Engineer: The target is a DUF11 domain-containing protein from Moraxella: MTVSPPQTPQQGSSAGIWSVVNAFIVQNINGQETLTPINADTTVKSGDTLEYQGLFTNNSPERVRSMEVTLSIADGLVLVGGIHPKFPHATIDGSRFTRSPIRANIGGQVQELPLSDYKALRWTLEDIGIGGTSVVKYRARLK

The starting antibody Fv is: VH: EVQLQQSGAELVKPGASVKLSCTASGFTLTDYLLHWVKQRPEQGLEWIGRIFPLRGDIKYDPKFQGKATITADTSSNSAYLQLSSLTSEDTAVYYCSRIKDVIGLLYWGQGTLVTVSA VL: DIQMTQSPSSLSASLGGKVTITCKASQDIFLVLAWYQHKPGKGPRLLIHYATTLLPGIPSRFSGSGSGRDYSFSISNLEPEDIATYYCLQELSGRTFGGGTKLEIK

Predicted complex (target, then binder):
């Protein structure tokens, strides 16, 4: 997901899955985290930490047993953490997804790749009840 | 314009049952989850449950399981709340409500007062 | 089962003043929380959804904030029409109202 103003959810056609991705500036005020919505009039500065939240609501008559959600990390952003749910699949090349944390053999030693190499995150959301809402999120820094 | 019209006030005896109606206009009931909410002056607002009328899928708050029965009639664009084995604790105003789009109960009926009195 | 603890249960304030109401959830609710105004003889009125977003037509003197489990609602420049009971509602899993806050103006 690129840095963009929060969008209103698309109106569900009758009884479908409704989705929205919202973006926030993460601020710490006296040790208290505060999430400030990003909209068309919001200025975001280099070095700001942003939180992206994907909201998925099952407004259908049936449970959603399994649904796959992929959020990209735009070229101007660096993934820094705040990943929920934990241990999504991730990609460093845009095509092959591997369960995070991604490890590679470098010089004969297995090492975790830094989050800054990640280009997208993919979750499998399970058992989304009727009328239920599932949330995915991550935090990234604007370069 | 989205509207929810509820049936008139009810005066009922303990042990009886009552059935309240909520009729939608300006939208098709089968397209949305419809919620029921109980309001008592000293207890505040309580969520009773909701129905998805297309399939008749219903969920209740555990406190209302066995007390409340939610139904719908898609041909009349109406939903119903039946309350059984009435006691003084059931004296309240009952609202039906529809969500905005993803979250938020935005559209509300005018409420129906149920008074349980011997 | 998500519990909502709303504080205070009642409030008395002067016209033109500011009040703050809090709700604490038993678990993270990821901003999936709304604030309602309820006046006798009327249905509840949705003021704020997704914790911070005012509905169209709601005056900017109403505000909401928070994250995680902890959420706040404020009214500044209090006016006589603000006399009401206010509720938070979590919508992440089921629906749970807070216990309500009765606002009176002296």
């Amino acid at each position: 997901m690129t840095v963009s103003p929060p969008q209103t959810p698309q109106q569900g056609s009758s009884a479908g899955i409704w989705s929205v991705v919202n973006a926030f500036i993460v601020q710490n005020i006296n040790g208290q985290e505060t999430l400030t919505p990003i909209n068309a009039d919001t200025t975001v500065k280099s070095g700001d930490t942003l939180e992206y939240q994907g909201l998925f609501t099952n407004n259908s008559p049936e449970r959603v047993r399994s649904m796959e959600v992929t959020l990209s990390i735009a070229d101007g952003l660096v993934l820094v953490g705040g990943i929920h749910p934990k241990f999504p699949h991730a990609t460093i090349d845009g095509s092959r997804f591997t369960r995070s944390p991604i490890r590679a053999n470098i010089g004969g030693q297995v090492q975790e790749l830094p989050l800054s190499d990640y280009k997208a995150l993919r979750w499998t959301l399970e058992d989304i009840g009727i009328g239920g809402t599932s949330v995915v999120k991550y935090r990234a820094r604007l370069k | 314009e989205v509207q929810l019209q509820q049936s008139g006030a009810e005066l009922v005896k303990p042990g009886a049952s009552v059935k309240l109606s909520c009729t939608a206009s300006g939208f098709t009931l089968t397209d949305y989850l419809l919620h029921w909410v109980k309001q008592r002056p000293e207890q505040g607002l309580e969520w009773i449950g909701r129905i998805f009328p297309l399939r008749g899928d219903i969920k209740y708050d555990p406190k209302f399981q066995g007390k409340a029965t939610i139904t719908a009639d898609t041909s009349s664009n109406s939903a119903y709340l039946q309350l059984s084995s009435l006691t003084s604790e059931d004296t309240a105003v009952y609202y039906c409500s529809r969500i905005k789009d993803v979250i938020g109960l935005l559209y509300w009926g005018q409420g129906t007062l149920v008074t349980v009195s011997a | 089962d998500i519990q909502m603890t709303q504080s205070p249960s009642s409030l008395s304030a002067s016209l033109g003043g500011k009040v703050t109401i809090t709700c604490k959830a038993s678990q993270d609710i990821f901003l999936v929380l709304a604030w309602y105004q309820h006046k006798p003889g009327k249905g509840p009125r949705l003021l704020i959804h997704y914790a911070t977003t005012l509905l169209p037509g709601i005056p900017s003197r109403f505000s909401g904030s928070g994250s995680g489990r902890d959420y706040s609602f404020s009214i500044s420049n209090l006016e006589p029409e603000d006399i009401a009971t206010y509720y938070c509602l979590q919508e992440l899993s089921g629906r749970t109202f807070g216990g309500g806050t009765k606002l009176e103006i002296k």

Analyst: All structures and binding changes here are computed predictions, and none is confirmed by measurement.

Engineer: Numbering each chain sequentially, with target residues unprefixed, say we engineer H:Leu33Phe into the heavy chain. Gain, loss, or no real change?

Analyst: A large predicted loss. H:Leu33, in CDR-H1, only grazes Gly131, and with phenylalanine no reliable binding pose emerges. The ring may be too bulky so near the target's backbone.

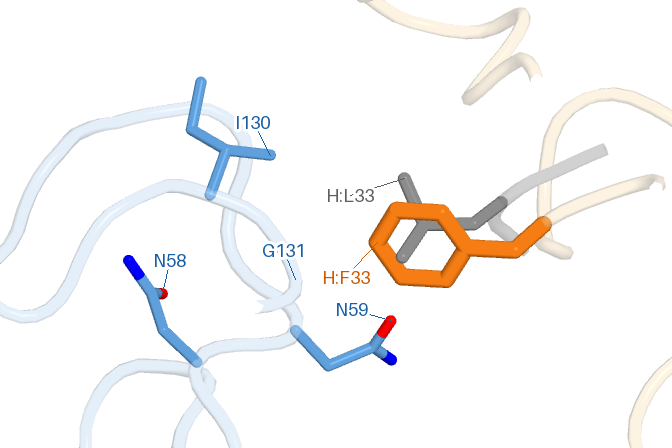
H:Leu33Phe, with the old side chain gray, the new one orange, and target residues including Ile130 and Gly131 blue. These views use one predicted model apiece and draw its polar contacts as dashes; the description keeps to bonds found in a majority of the models.

Engineer: Is binding enhanced by H:Asp57Leu?

Analyst: No, predicted binding is greatly diminished. H:Asp57, in CDR-H2, rests against Ile130. Leucine seems a natural partner for isoleucine, yet this candidate cannot be placed with confidence. Perhaps the aspartate's charge helps organize its own loop.

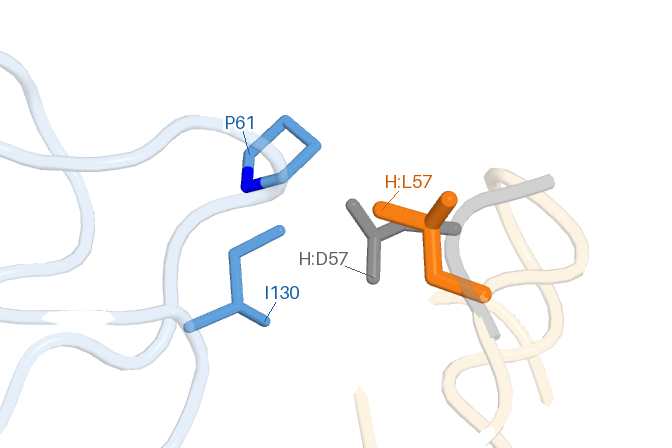
H:Asp57Leu beside target Pro61 and Ile130.

Engineer: In the light chain, is L:Thr52Asp predicted to improve on the running best?

Analyst: No, a big step backward. L:Thr52, in CDR-L2, lies against Pro37, while aspartate leaves the pose uncertain. A charge is probably costly beside that nonpolar ring.

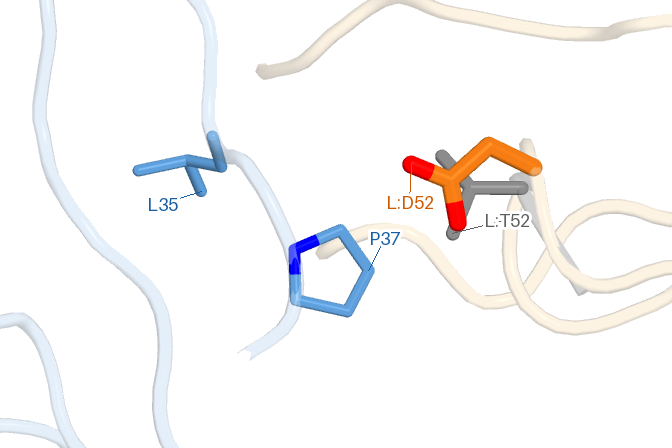
L:Thr52Asp laid onto the earlier design's pose, with target Leu35 and Pro37.

Engineer: Say we introduce L:Leu31Ser. Gain, loss, or no real change?

Analyst: A heavy computed loss. L:Leu31, in CDR-L1, makes hydrophobic contact with Phe24. Serine yields no convincing complex, plausibly because it is too small and polar to cover the ring.

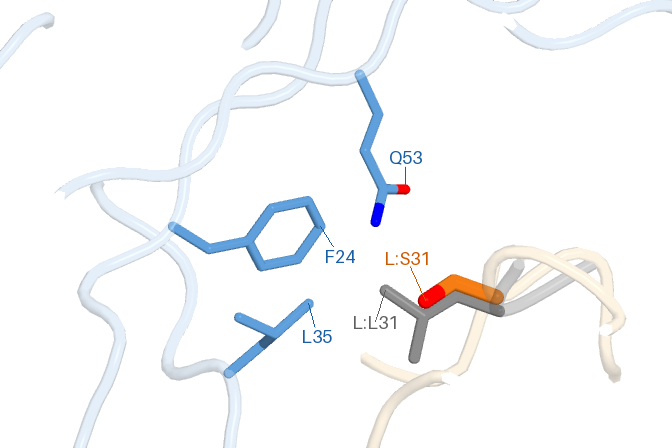
L:Leu31Ser with target Phe24, Leu35 and Gln53.

Engineer: Does H:Arg50Lys enhance binding?

Analyst: No, modelled binding is diminished. H:Arg50, in CDR-H2, hydrogen-bonds to the backbone of Ile130. Lysine keeps the charge but gives no dependable pose, suggesting that arginine's reach or bonding geometry matters.

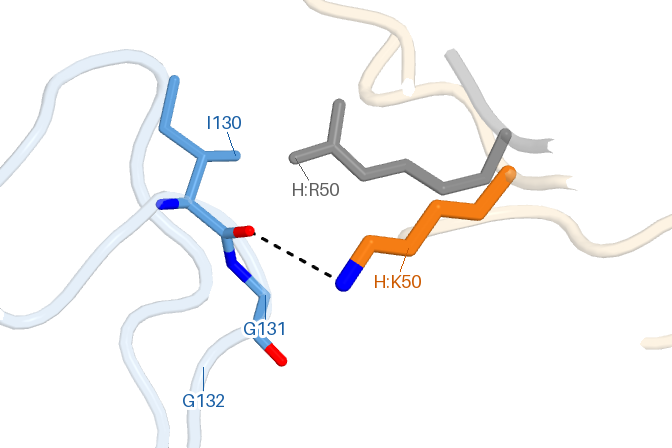
H:Arg50Lys near target Ile130, Gly131 and Gly132.

Engineer: Is H:Arg50Tyr expected to improve on the running best?

Analyst: No, a major step backward. Arginine's bond to Ile130 gives way to an uncertain pose. Tyrosine can donate a hydrogen bond, but its rigid ring may misplace the donor, and it lacks the charge.

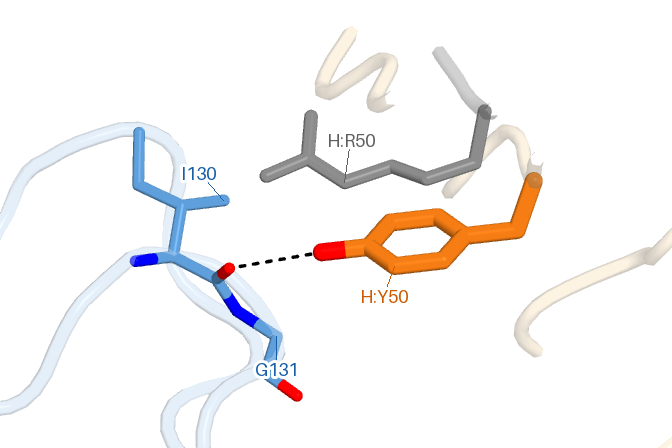
H:Arg50Tyr with target Ile130 and Gly131.

Engineer: Suppose we make H:Phe52Ile. Gain, loss, or little change?

Analyst: A large predicted loss. H:Phe52, in CDR-H2, sits against Ser60 and Pro61, and the isoleucine candidate has no trustworthy placement. Aromatic faces pair well with proline, so hydrophobicity alone may be insufficient.

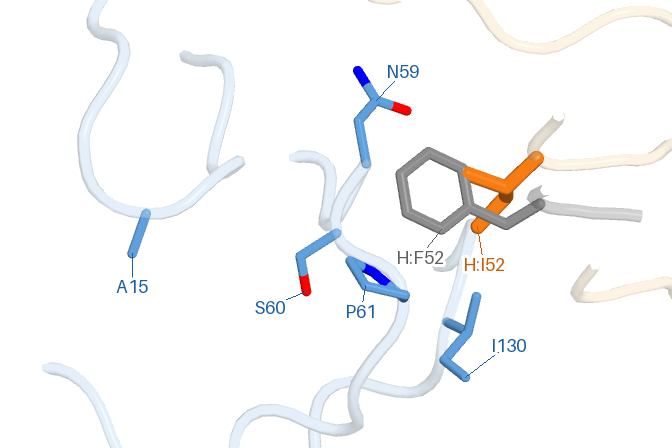
H:Phe52Ile among target Asn59, Ser60, Pro61 and Ile130.

Engineer: Is binding enhanced by H:Phe52Glu?

Analyst: No, it is predicted to fall sharply. No clear pose replaces the ring's contact with Ser60 and Pro61. Like isoleucine, glutamate lacks the flat surface this patch seems to prefer, and it adds a charge.

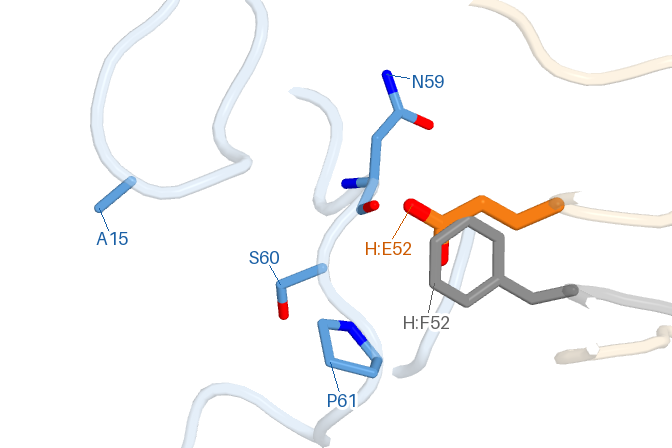
H:Phe52Glu beside target Asn59, Ser60 and Pro61.

Engineer: Would H:Arg50Asp be an improvement on the running best?

Analyst: No, a large computed setback, with the pose unresolved. Aspartate is short, negative and unable to donate arginine's hydrogen bond to Ile130. Lysine's milder loss suggests positive charge also helps here.

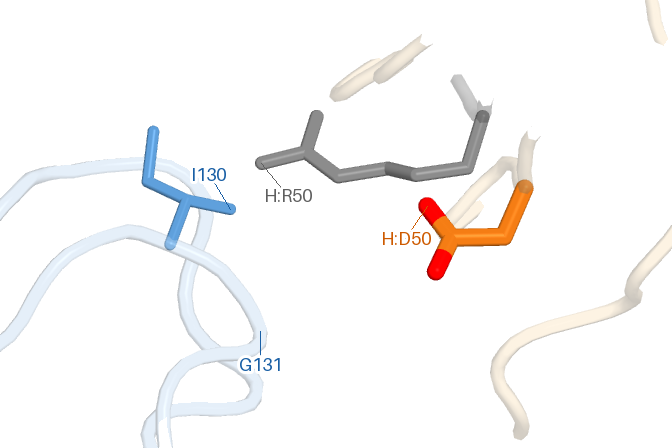
H:Arg50Asp near target Ile130 and Gly131.

Engineer: Say we put in L:Leu92Val. Gain, loss, or no real change?

Analyst: A steep predicted loss, so the starting design remains the running best. L:Leu92, in CDR-L3, touches Thr133, whereas valine gives no reliable arrangement. It may fall short, or its branching near the backbone may disturb the loop.

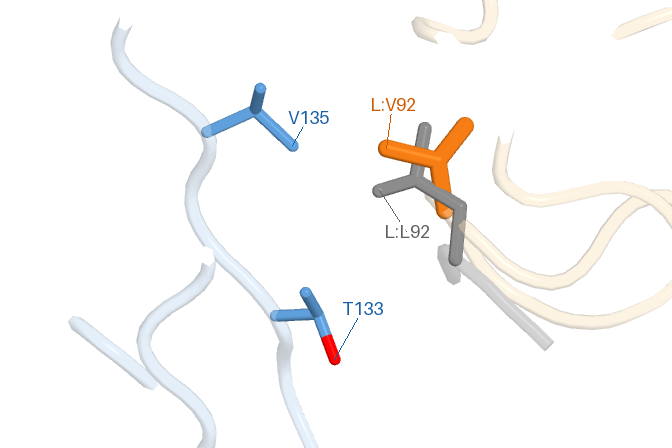
L:Leu92Val with target Thr133 and Val135.

Engineer: Does L:Tyr50Asn enhance binding?

Analyst: Yes, predicted binding is enhanced, and this becomes the running best. In CDR-L2, tyrosine's packing against target Leu55 gives way to a hydrogen bond from asparagine to Gln53. Backbone hydrogen bonds also appear from L:Phe30 to Gln53 and from H:Val102 to Thr57, while framework L:Ser67 loses contact with Leu35. The compact amide may suit Gln53 while letting nearby loops settle.

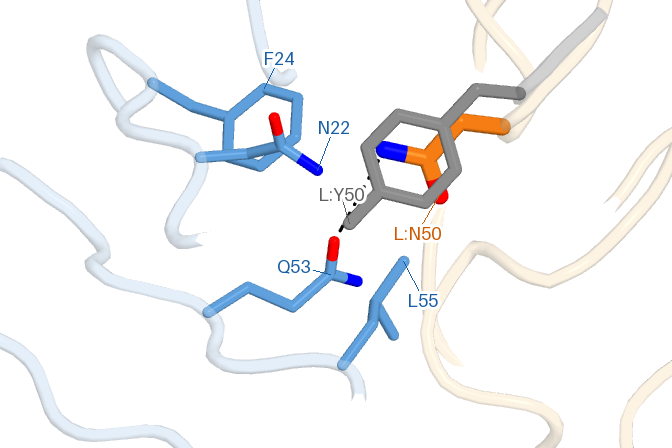
L:Tyr50Asn among target Asn22, Phe24, Gln53 and Leu55.

Engineer: Is adding L:Leu55Glu predicted to improve on that running best?

Analyst: Yes, an improvement, and the swap carries forward. Neither residue at this CDR-L2 position touches the target consistently, so the contacts do not explain the gain.

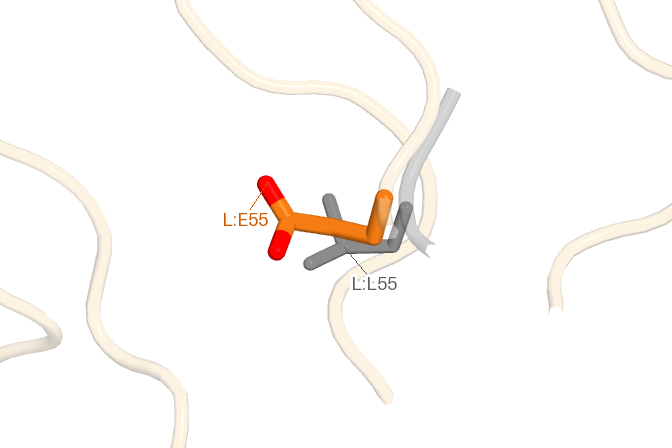
L:Leu55Glu, with no target residue close enough to draw.

Engineer: Say we add H:Tyr32His. Gain, loss, or no real change?

Analyst: A predicted gain, making this the running best. H:Tyr32, in CDR-H1, leans on Trp18, whereas histidine holds no lasting contact. H:Arg50 also stops packing against Ile130, though its hydrogen bond remains. These losses leave the improvement unexplained.

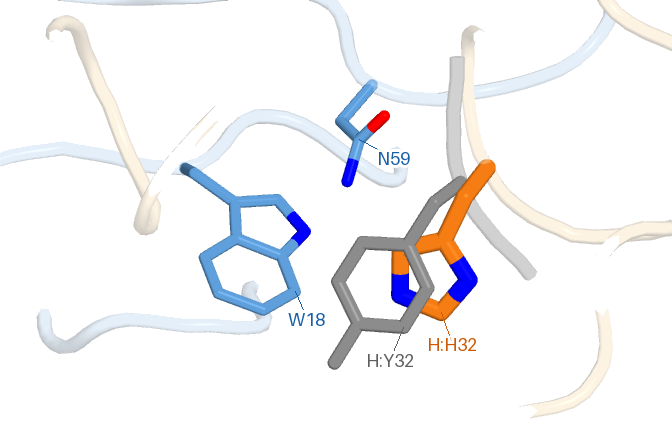
H:Tyr32His with target Trp18 and Asn59.

Engineer: Is binding enhanced by L:Thr52Tyr?

Analyst: No, modelled binding is essentially unaltered, so threonine stays. Tyrosine keeps the Pro37 contact and also reaches Phe24 and Leu35. Elsewhere, H:His32 meets Trp18, while L:Phe30 loses Lys137. These changes may offset one another. Given the aspartate result, this position seems to tolerate bulk better than negative charge.

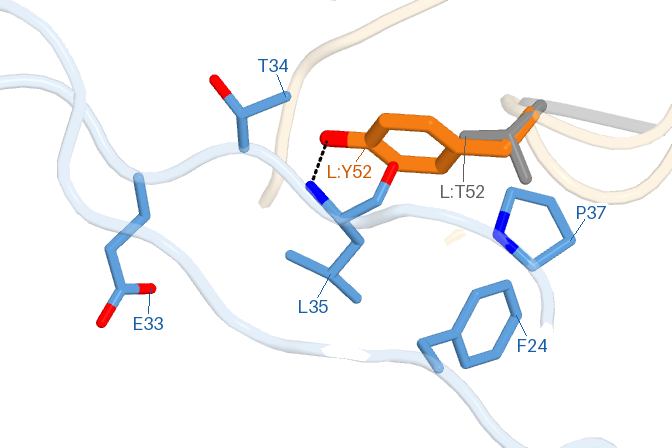
L:Thr52Tyr beside target Phe24, Leu35 and Pro37.

Engineer: Is L:Phe30Tyr expected to improve on the running best?

Analyst: No, roughly equal, so phenylalanine stays. Either ring in CDR-L1 lies against His84, Val135 and Lys137, with the backbone bonded to Gln53. Tyrosine adds a hydrogen bond to His84, which may merely repay the cost of taking its hydroxyl out of water.

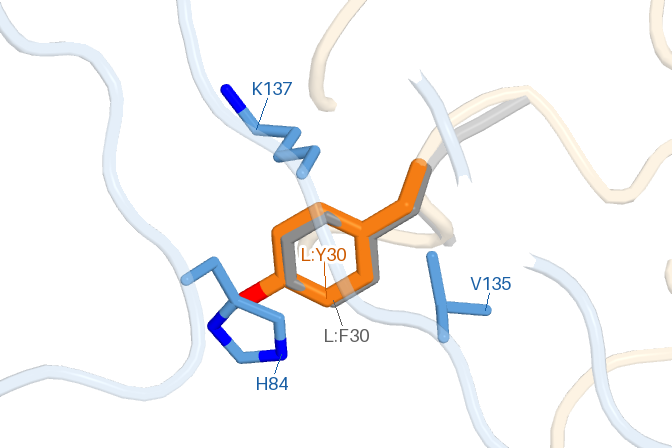
L:Phe30Tyr with target His84, Val135 and Lys137.

Engineer: Which design is best overall?

Analyst: The one carrying L:Tyr50Asn, L:Leu55Glu and H:Tyr32His, predicted to be far better than the start, with a confidently modelled interface: VH: EVQLQQSGAELVKPGASVKLSCTASGFTLTDHLLHWVKQRPEQGLEWIGRIFPLRGDIKYDPKFQGKATITADTSSNSAYLQLSSLTSEDTAVYYCSRIKDVIGLLYWGQGTLVTVSA VL: DIQMTQSPSSLSASLGGKVTITCKASQDIFLVLAWYQHKPGKGPRLLIHNATTLEPGIPSRFSGSGSGRDYSFSISNLEPEDIATYYCLQELSGRTFGGGTKLEIK

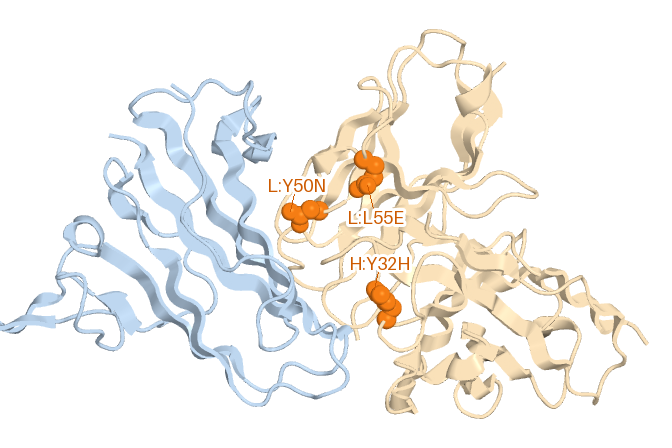
The whole final complex, with the target pale blue, the binder pale orange, and side chains that differ from the start as orange spheres.

Engineer: What does this target want from a binder?

Analyst: In the heavy chain, the predictions favor H:Arg50 bonding to the Ile130 backbone, an aromatic H:Phe52 over Ser60 and Pro61, H:Asp57 beside Ile130, and a modestly sized H:Leu33 against Gly131. The final model also has H:Arg55 in a salt bridge with Glu62, and CDR-H3 covering Trp18 and target Leu55, though no swap tests those contacts.

In the light chain, they favor hydrophobic L:Leu31 on Phe24, a compact polar L:Asn50 for Gln53, an aromatic ring like L:Phe30 near His84, and an uncharged residue like L:Thr52 by Pro37. L:Leu92 is preferred to valine, although its Thr133 contact is not evident in the final model. L:Glu55 and H:His32 are favored without steady target contacts.

The predictions argue against replacing H:Arg50 or H:Phe52, enlarging H:Leu33, making H:Asp57 hydrophobic, shrinking L:Leu31, or placing negative charge by Pro37. Extra contacts alone do not ensure better predicted binding.